# Reshaping a minibinder against a response regulator domain

The target is a response regulatory domain-containing protein from the PVC group of bacteria.

Target sequence: MARILLVDDEETVLRSMGILLKGEGHTIVAIQKSDEAARLVQSESFDLLITDLRMAPVDGMQLMRLAHESHPAMPMIVISAYAADAIAEQSFATGCVAYIKKPFRIQQVIDAVRKALASSG

Starting binder, 90 residues: NEEEEEIEMVVLMAQDWAYLALKFENKGKSAEDIEEVFEILKDILKQQVKNMSKKAKKKLKVKLKKMFTKAFKNNPEFLAKAMKIVKEVI

Backbone model:
């Protein structure tokens, strides 16, 4: 059981990921507004951050940097429509442990979350 | 080719959500939760077909109907919901 911060400006992604991960037994804090997510990651504790990259006013790279500064041990997963290898490399350099391209398969997400949480315990 | 791979990916995604609906029913999840799974399936299909050619949509429609008929062969209510989604979206 993990408390997961899920950030994406697309309501459909929040709904789909939310019901999927709640079905796996996790507690989901789903945030559509990236500036709210930035405040939450600095003020609350989470076991995992899952974030999109293309968001405003705080983009996903910036959110990951804030999350890493506040919670250096918290794993981070990126889910993004961008396919460019350079963006994936930059995401890993910023500290994410998995980069998932949209569109995704359900099992791809479940496996990534399981692996990320297993590294902490 | 790229168009065929896109169609196949959408069918596999739809299959994932079809089986999730069946899993929810088997676990005794509420009718509201199961309906949400179908609403998500509908929204995913809307998003995926948005930029597809007319030819690709027609091929996808045939493949989805075949997949849903197989997945829901023992669940006519779920089959009817899925067929309605295909008709409305594609």
């Amino acid at each position: 059981m993990a408390r997961i911060l899920l950030v994406d400006d697309e309501e459909t992604v929040l709904r789909s990921m939310g019901i999927l991960l709640k079905g796996e037994g996790h507690t989901i804090v789903a945030i559509q507004k990236s500036d709210e997510a930035a405040r939450l990651v600095q003020s609350e504790s989470f076991d995992l951050l899952i974030t999109d990259l293309r968001m405003a006013p705080v983009d996903g790279m910036q959110l990951m940097r804030l999350a890493h500064e506040s919670h250096p041990a918290m794993p981070m997963i990126v889910i993004s429509a961008y396919a460019a290898d350079a963006i994936a490399e930059q995401s890993f350099a910023t500290g994410c442990v998995a980069y998932i391209k949209k569109p995704f398969r359900i099992q791809q997400v479940i496996d990534a979350v399981r692996k990320a949480l297993a590294s902490s315990g | 080719n790229e168009e065929e791979e896109e169609i196949e990916m959408v069918v596999l995604m739809a299959q994932d959500w079809a089986y999730l609906a069946l899993k929810f029913e088997n676990k005794g999840k509420s009718a509201e939760d199961i309906e949400e799974v179908f609403e998500i399936l509908k929204d995913i299909l809307k998003q995926q077909v948005k930029n597809m050619s007319k030819k690709a949509k027609k091929k996808l429609k045939v493949k989805l109907k075949k997949m849903f008929t197989k997945a829901f062969k023992n669940n006519p209510e779920f089959l009817a919901k899925a067929m309605k989604i295909v008709k409305e979206v594609i």

The target site combines a helical face (Arg15, Ser16, Ile19, Leu20, Lys22, Gly23, Glu24) with a loop (Pro103, Phe104, Arg105) leading into helical Ile106. Every structure and outcome here comes from computer prediction, with nothing measured in a lab. Each variant is made from, and compared with, the best design so far, called the working design.

## L12E and D16S

Q: What happens with glutamate at 12 and serine at 16 in the binder's first helix?

A: Predicted binding is much weaker. Both residues still touch target Arg105, and Ser16 keeps the hydrogen bond to target Ile106's backbone. However, Asp16's salt bridge to Arg105 disappears, Glu12 does not replace it, and binder Met9 loses some packing.

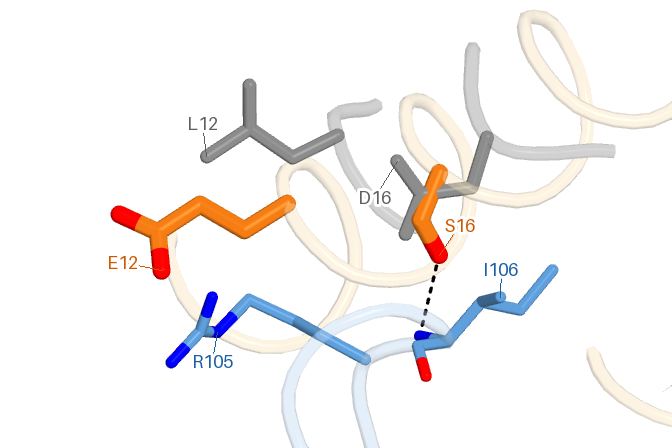
D16S and L12E near target Arg105 and Ile106, with old side chains gray, new ones orange and target residues blue. These views use one predicted model apiece and draw its polar contacts as dashes; some don't hold up in repeat predictions, and the text doesn't count them.

## Q47S and V86L

Q: How do serine in helix 2 and leucine in helix 4 fare?

A: Computed binding hardly changes, and neither is kept. Gln47 only grazes target Glu10, while Ser47 and both residues at 86 lack lasting target contact.

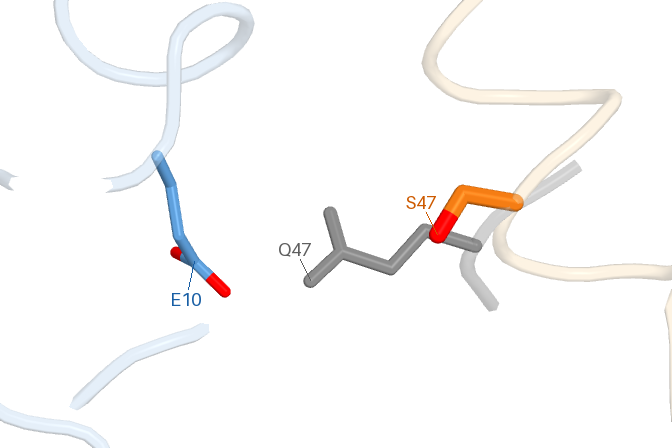
Q47S near target Glu10.

## L12F and D16F

Q: What if positions 12 and 16 both become phenylalanine?

A: The pair is predicted to be very damaging. Phenylalanine cannot supply Asp16's charge or side-chain hydrogen bond, but the binder cannot be placed reliably, so its new contacts are unknown.

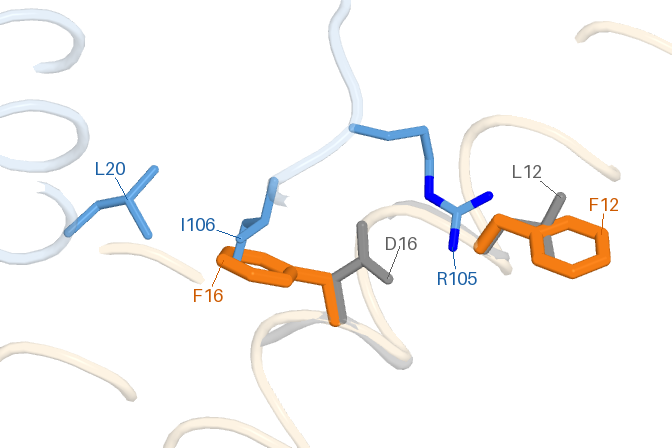
D16F and L12F laid onto the working design's pose, near target Leu20, Arg105 and Ile106.

## L12H and D16Q

Q: How do histidine and glutamine compare at these positions?

A: They come out behind in the prediction. Gln16 keeps the hydrogen bond to target Ile106 but loses the packing and salt bridge, and His12 only brushes target Arg105. A looser hold on that arginine may be responsible.

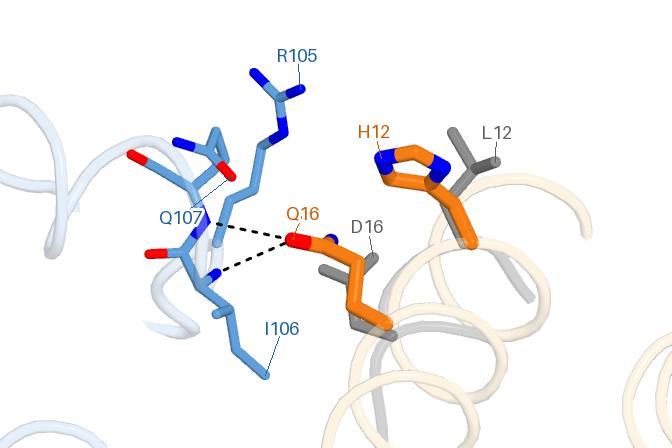
D16Q and L12H near target Arg105, Ile106 and Gln107.

## L12A and E39S

Q: What follows from smaller side chains at 12 and, in helix 2, at 39?

A: Predicted binding is stronger, and this becomes the working design. Ala12 touches target Arg105 less than leucine does. Ser39 hydrogen-bonds to target Arg15, which Glu39 only skims. That bond may help, though the mutations' effects cannot be separated.

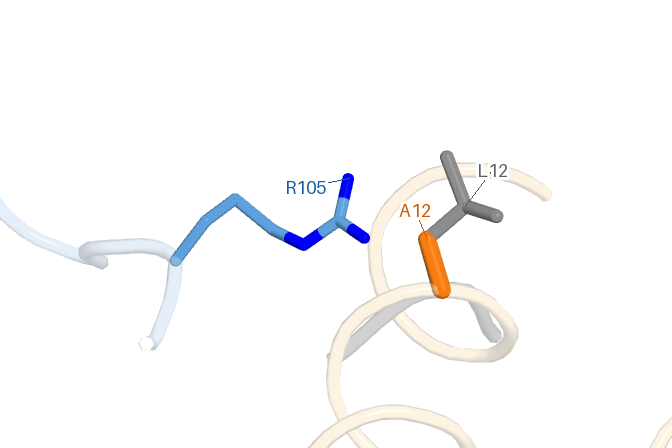
L12A near target Arg105.

## M9F and K29F

Q: What does phenylalanine do at 9 in helix 1 and at 29 in a loop?

A: Computed binding goes up, and both mutations carry forward. Phe9 adds target Pro103 to methionine's contact with Arg105. Phe29 rests against target Lys22 and Gly23, whereas Lys29 has no stable partner. Binder Trp17 and Leu20 also gain contact with target Leu20, so broader nonpolar packing plausibly contributes.

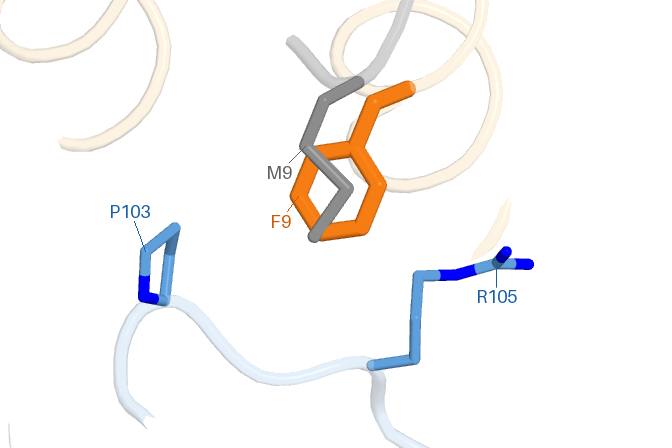
M9F near target Pro103 and Arg105.

## W17I and K23N

Q: How does helix 1 respond to isoleucine at 17 and asparagine at 23?

A: This variant comes out far behind in the prediction. Trp17 spans target Ser16, Ile19, Leu20 and Ile106, while the smaller Ile17 scarcely reaches Ile106. Lys23's salt bridge to target Glu24 also goes.

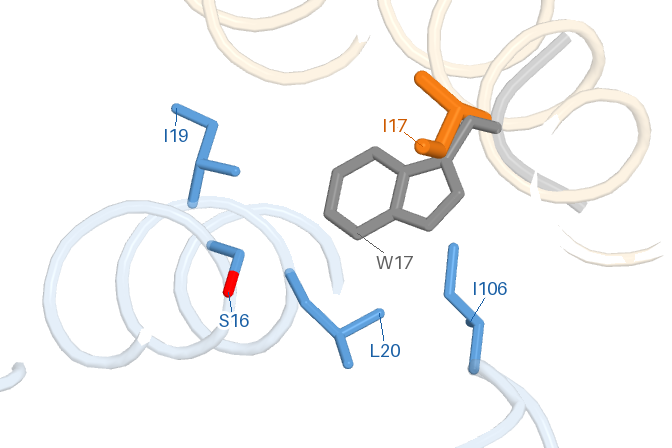
W17I near target Ser16, Ile19, Leu20 and Ile106.

## D16E and L20V

Q: What about a longer acid at 16 and a shorter hydrophobic residue one turn along?

A: Computed binding goes down sharply. Glu16 retains aspartate's contacts, but Val20 barely reaches target Leu20 and Ile106, against which leucine packs. Lost packing is a plausible cause, although the longer acid may also fit less well.

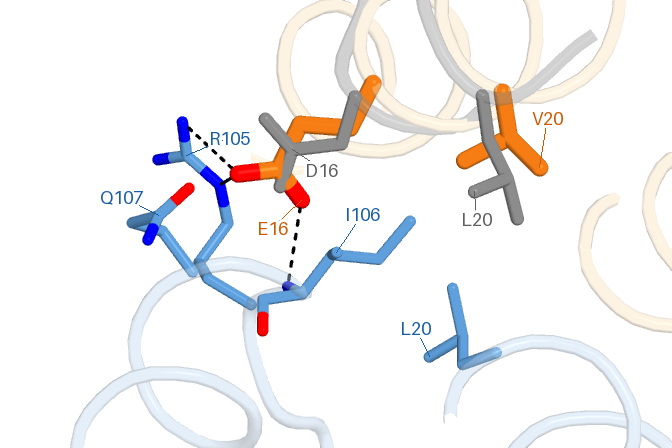
D16E and L20V near target Leu20, Arg105, Ile106 and Gln107.

## F9M and D43L

Q: What if methionine returns to 9 and leucine enters helix 2 at 43?

A: The pair is predicted to be tolerated, with no clear gain, so the working design stays. Met9 holds target Arg105 but not Pro103, and Leu43 gives up a salt bridge to target Arg15. Binder Glu36 and Ser39 also engage Arg15, perhaps making that bridge dispensable.

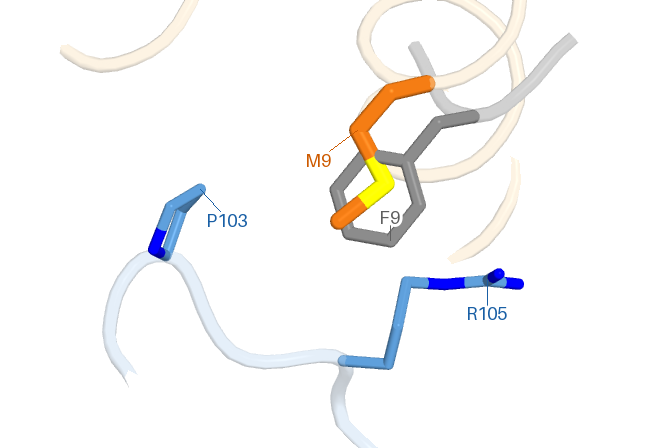
F9M near target Pro103 and Arg105.

## I40L and D43L

Q: What is the effect of two leucines in helix 2?

A: Predicted binding is about the same, and neither is adopted. Like isoleucine, Leu40 lies against target Arg15, Ser16 and Ile19. Asp43's salt bridge again goes without evident cost.

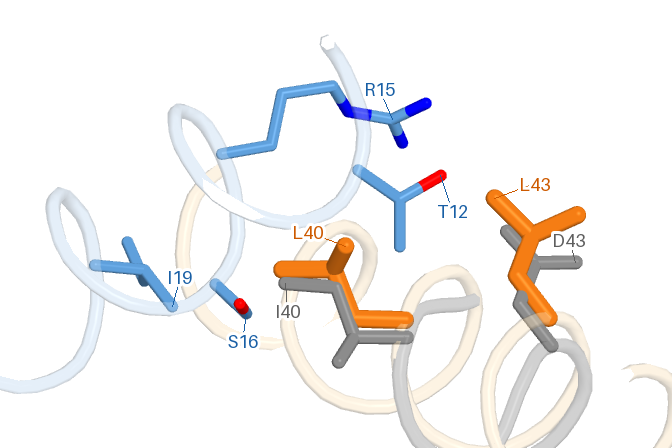
I40L and D43L near target Thr12, Arg15, Ser16 and Ile19.

## M13I and W17Y

Q: How do isoleucine at 13 and tyrosine at 17 suit helix 1?

A: Together they are predicted to be damaging. Ile13 preserves the contact with target Pro103, but Tyr17 keeps only target Ile106 among tryptophan's partners. A single ring seems too small to span this patch.

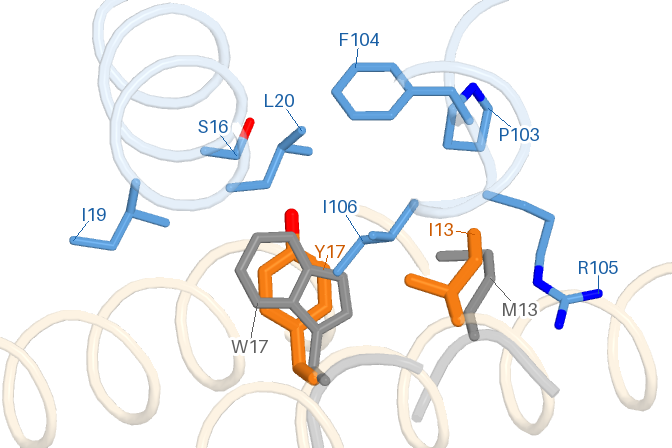
W17Y and M13I near target Ser16, Ile19, Leu20, Pro103 and Ile106.

## D16G and K23R

Q: What comes of glycine at 16 with arginine at 23?

A: Predicted binding is far weaker. Arg23 maintains the salt bridge to target Glu24, while Gly16 loses the bonds to target Arg105 and Ile106. That points to position 16, where glycine may also loosen the helix.

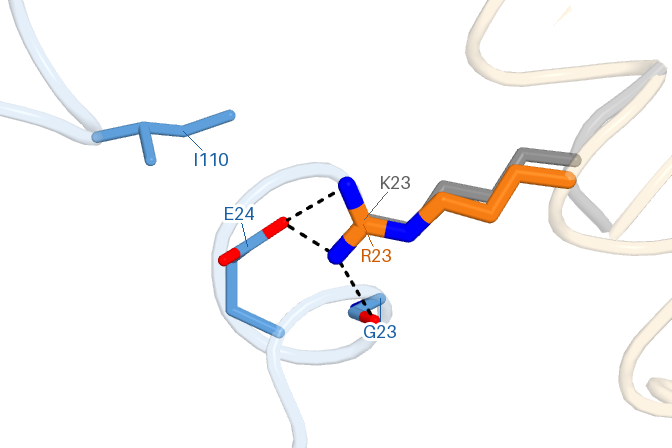
K23R near target Gly23, Glu24 and Ile110.

## D16Y and L20M

Q: And tyrosine at 16 with methionine at 20?

A: Computed binding falls steeply. The acid that pairs with target Arg105 is gone, but the modelled placement is too uncertain for contacts to explain the result.

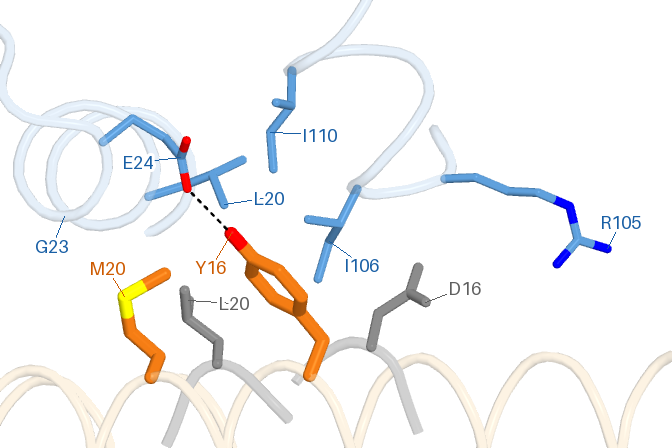
D16Y and L20M with target Leu20, Arg105 and Ile106.

## W17V and S39E

Q: What happens when 17 becomes valine and 39 reverts to glutamate?

A: The prediction puts this variant far behind. Val17 gives up tryptophan's broad packing and merely grazes target Ile106, which binder Leu20 also releases. Glu39 loses serine's hydrogen bond to target Arg15, so both mutations may contribute.

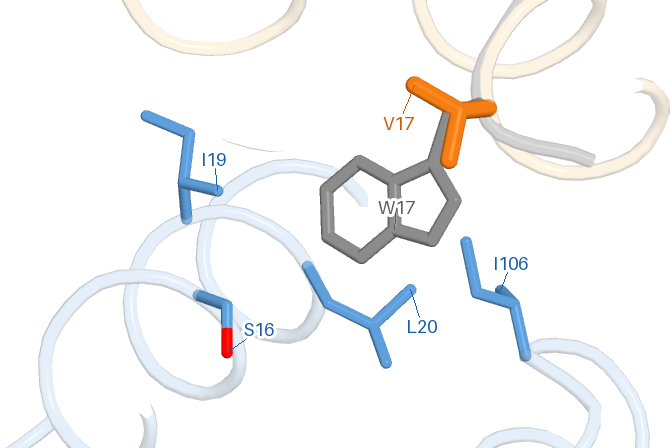
W17V near target Ser16, Ile19, Leu20 and Ile106.

## M13E and K23T

Q: Where do glutamate at 13 and threonine at 23 leave the binder?

A: Its predicted binding is weaker. Charged Glu13 only skims the target loop, where Met13 rests on Pro103, and neutral Thr23 cannot form lysine's salt bridge to target Glu24. Either loss could matter.

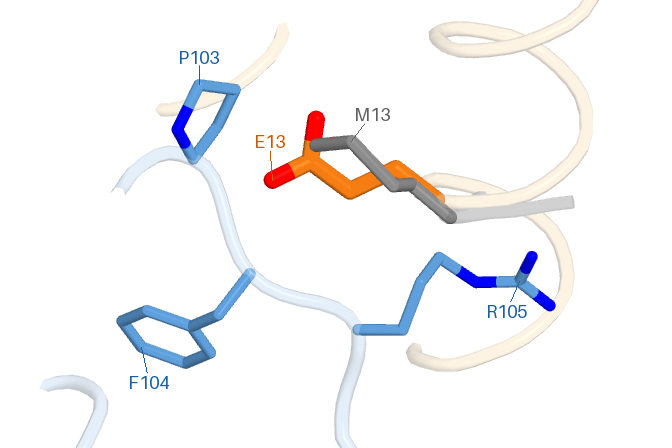
M13E near target Pro103, Phe104 and Arg105.

## F9E and F29D

Q: What if acids replace the rings at 9 and 29?

A: Computed binding goes down. Neither acid stays in touch with the target, removing packing on Pro103 and Arg105 at one end and Lys22 and Gly23 at the other. Nearby positive charges evidently do not guarantee salt bridges.

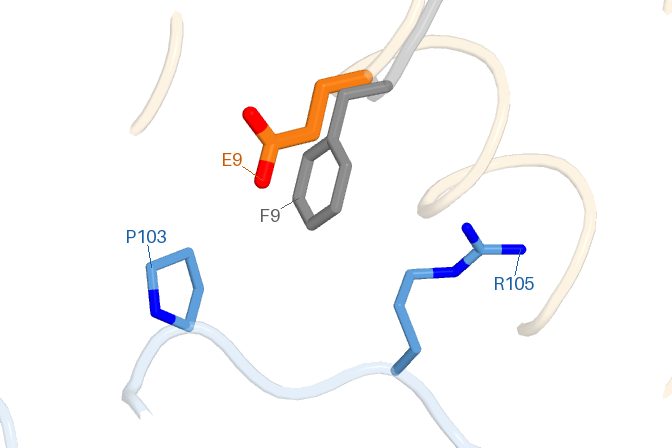
F9E near target Pro103 and Arg105.

## D16N and D33E

Q: How do an amide at 16 and a longer acid at 33, in helix 2, perform?

A: They are predicted to be highly damaging. Asn16 still touches target Ile106 but loses the backbone hydrogen bond and the bridge to target Arg105. Glu33 keeps a salt bridge to target Lys22 while leaving Ile19. Since asparagine matches aspartate in size, shape alone at 16 seems insufficient.

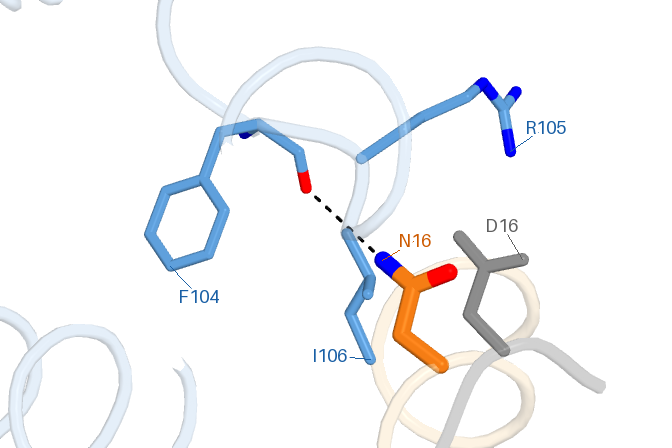
D16N near target Phe104, Arg105 and Ile106.

## F9T and A12V

Q: What do branched threonine and valine do at 9 and 12?

A: They come out behind in the prediction. Thr9 loses the ring's contacts with target Pro103 and Arg105, while Val12 touches Arg105, as Ala12 does in the working design. Both new residues also favor helices less, which may add to the cost.

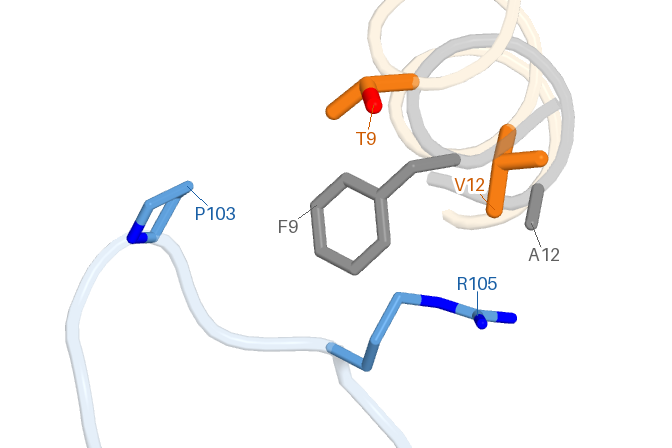
F9T and A12V near target Pro103 and Arg105.

## What this target wants from a binder

The best design carries M9F, L12A, K29F and E39S, and its predicted binding is much stronger than the starting binder's.

Final sequence: NEEEEEIEFVVAMAQDWAYLALKFENKGFSAEDIEEVFSILKDILKQQVKNMSKKAKKKLKVKLKKMFTKAFKNNPEFLAKAMKIVKEVI

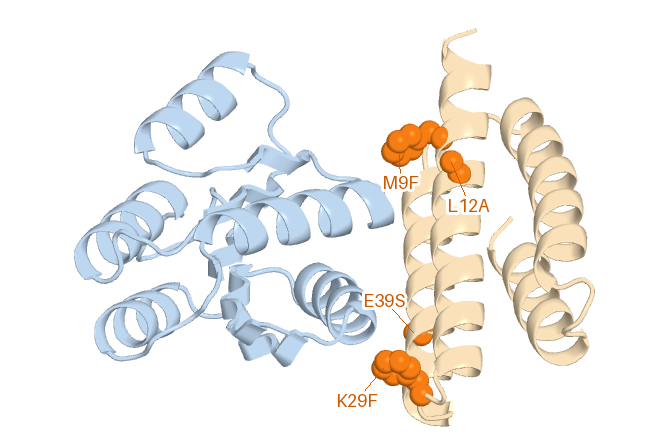
The final complex, with the target pale blue, the binder pale orange and mutated side chains as orange spheres.

The predictions favor an interface centered on the binder's first helix. Asp16 pairs with target Arg105 and hydrogen-bonds to the Ile106 backbone, while large Trp17 and nonpolar Leu20 together cover target Ile19, Leu20 and Ile106. Because mutations come in pairs, these individual roles remain inferences.

Around that center, the favored binder has phenylalanine or methionine at 9, small Ala12 and nonpolar Met13 against the target loop. Phe29 covers target Lys22 and Gly23, and a positive residue at 23 meets target Glu24. In helix 2, Glu36 and Ser39 engage target Arg15, while positions 40 and 43 accept leucine.

The predictions argue against replacing the binder's Asp16, shrinking its Trp17 or Leu20, removing the charge at 23, or trading nonpolar packing at 9, 13 and 29 for acidic or small polar side chains.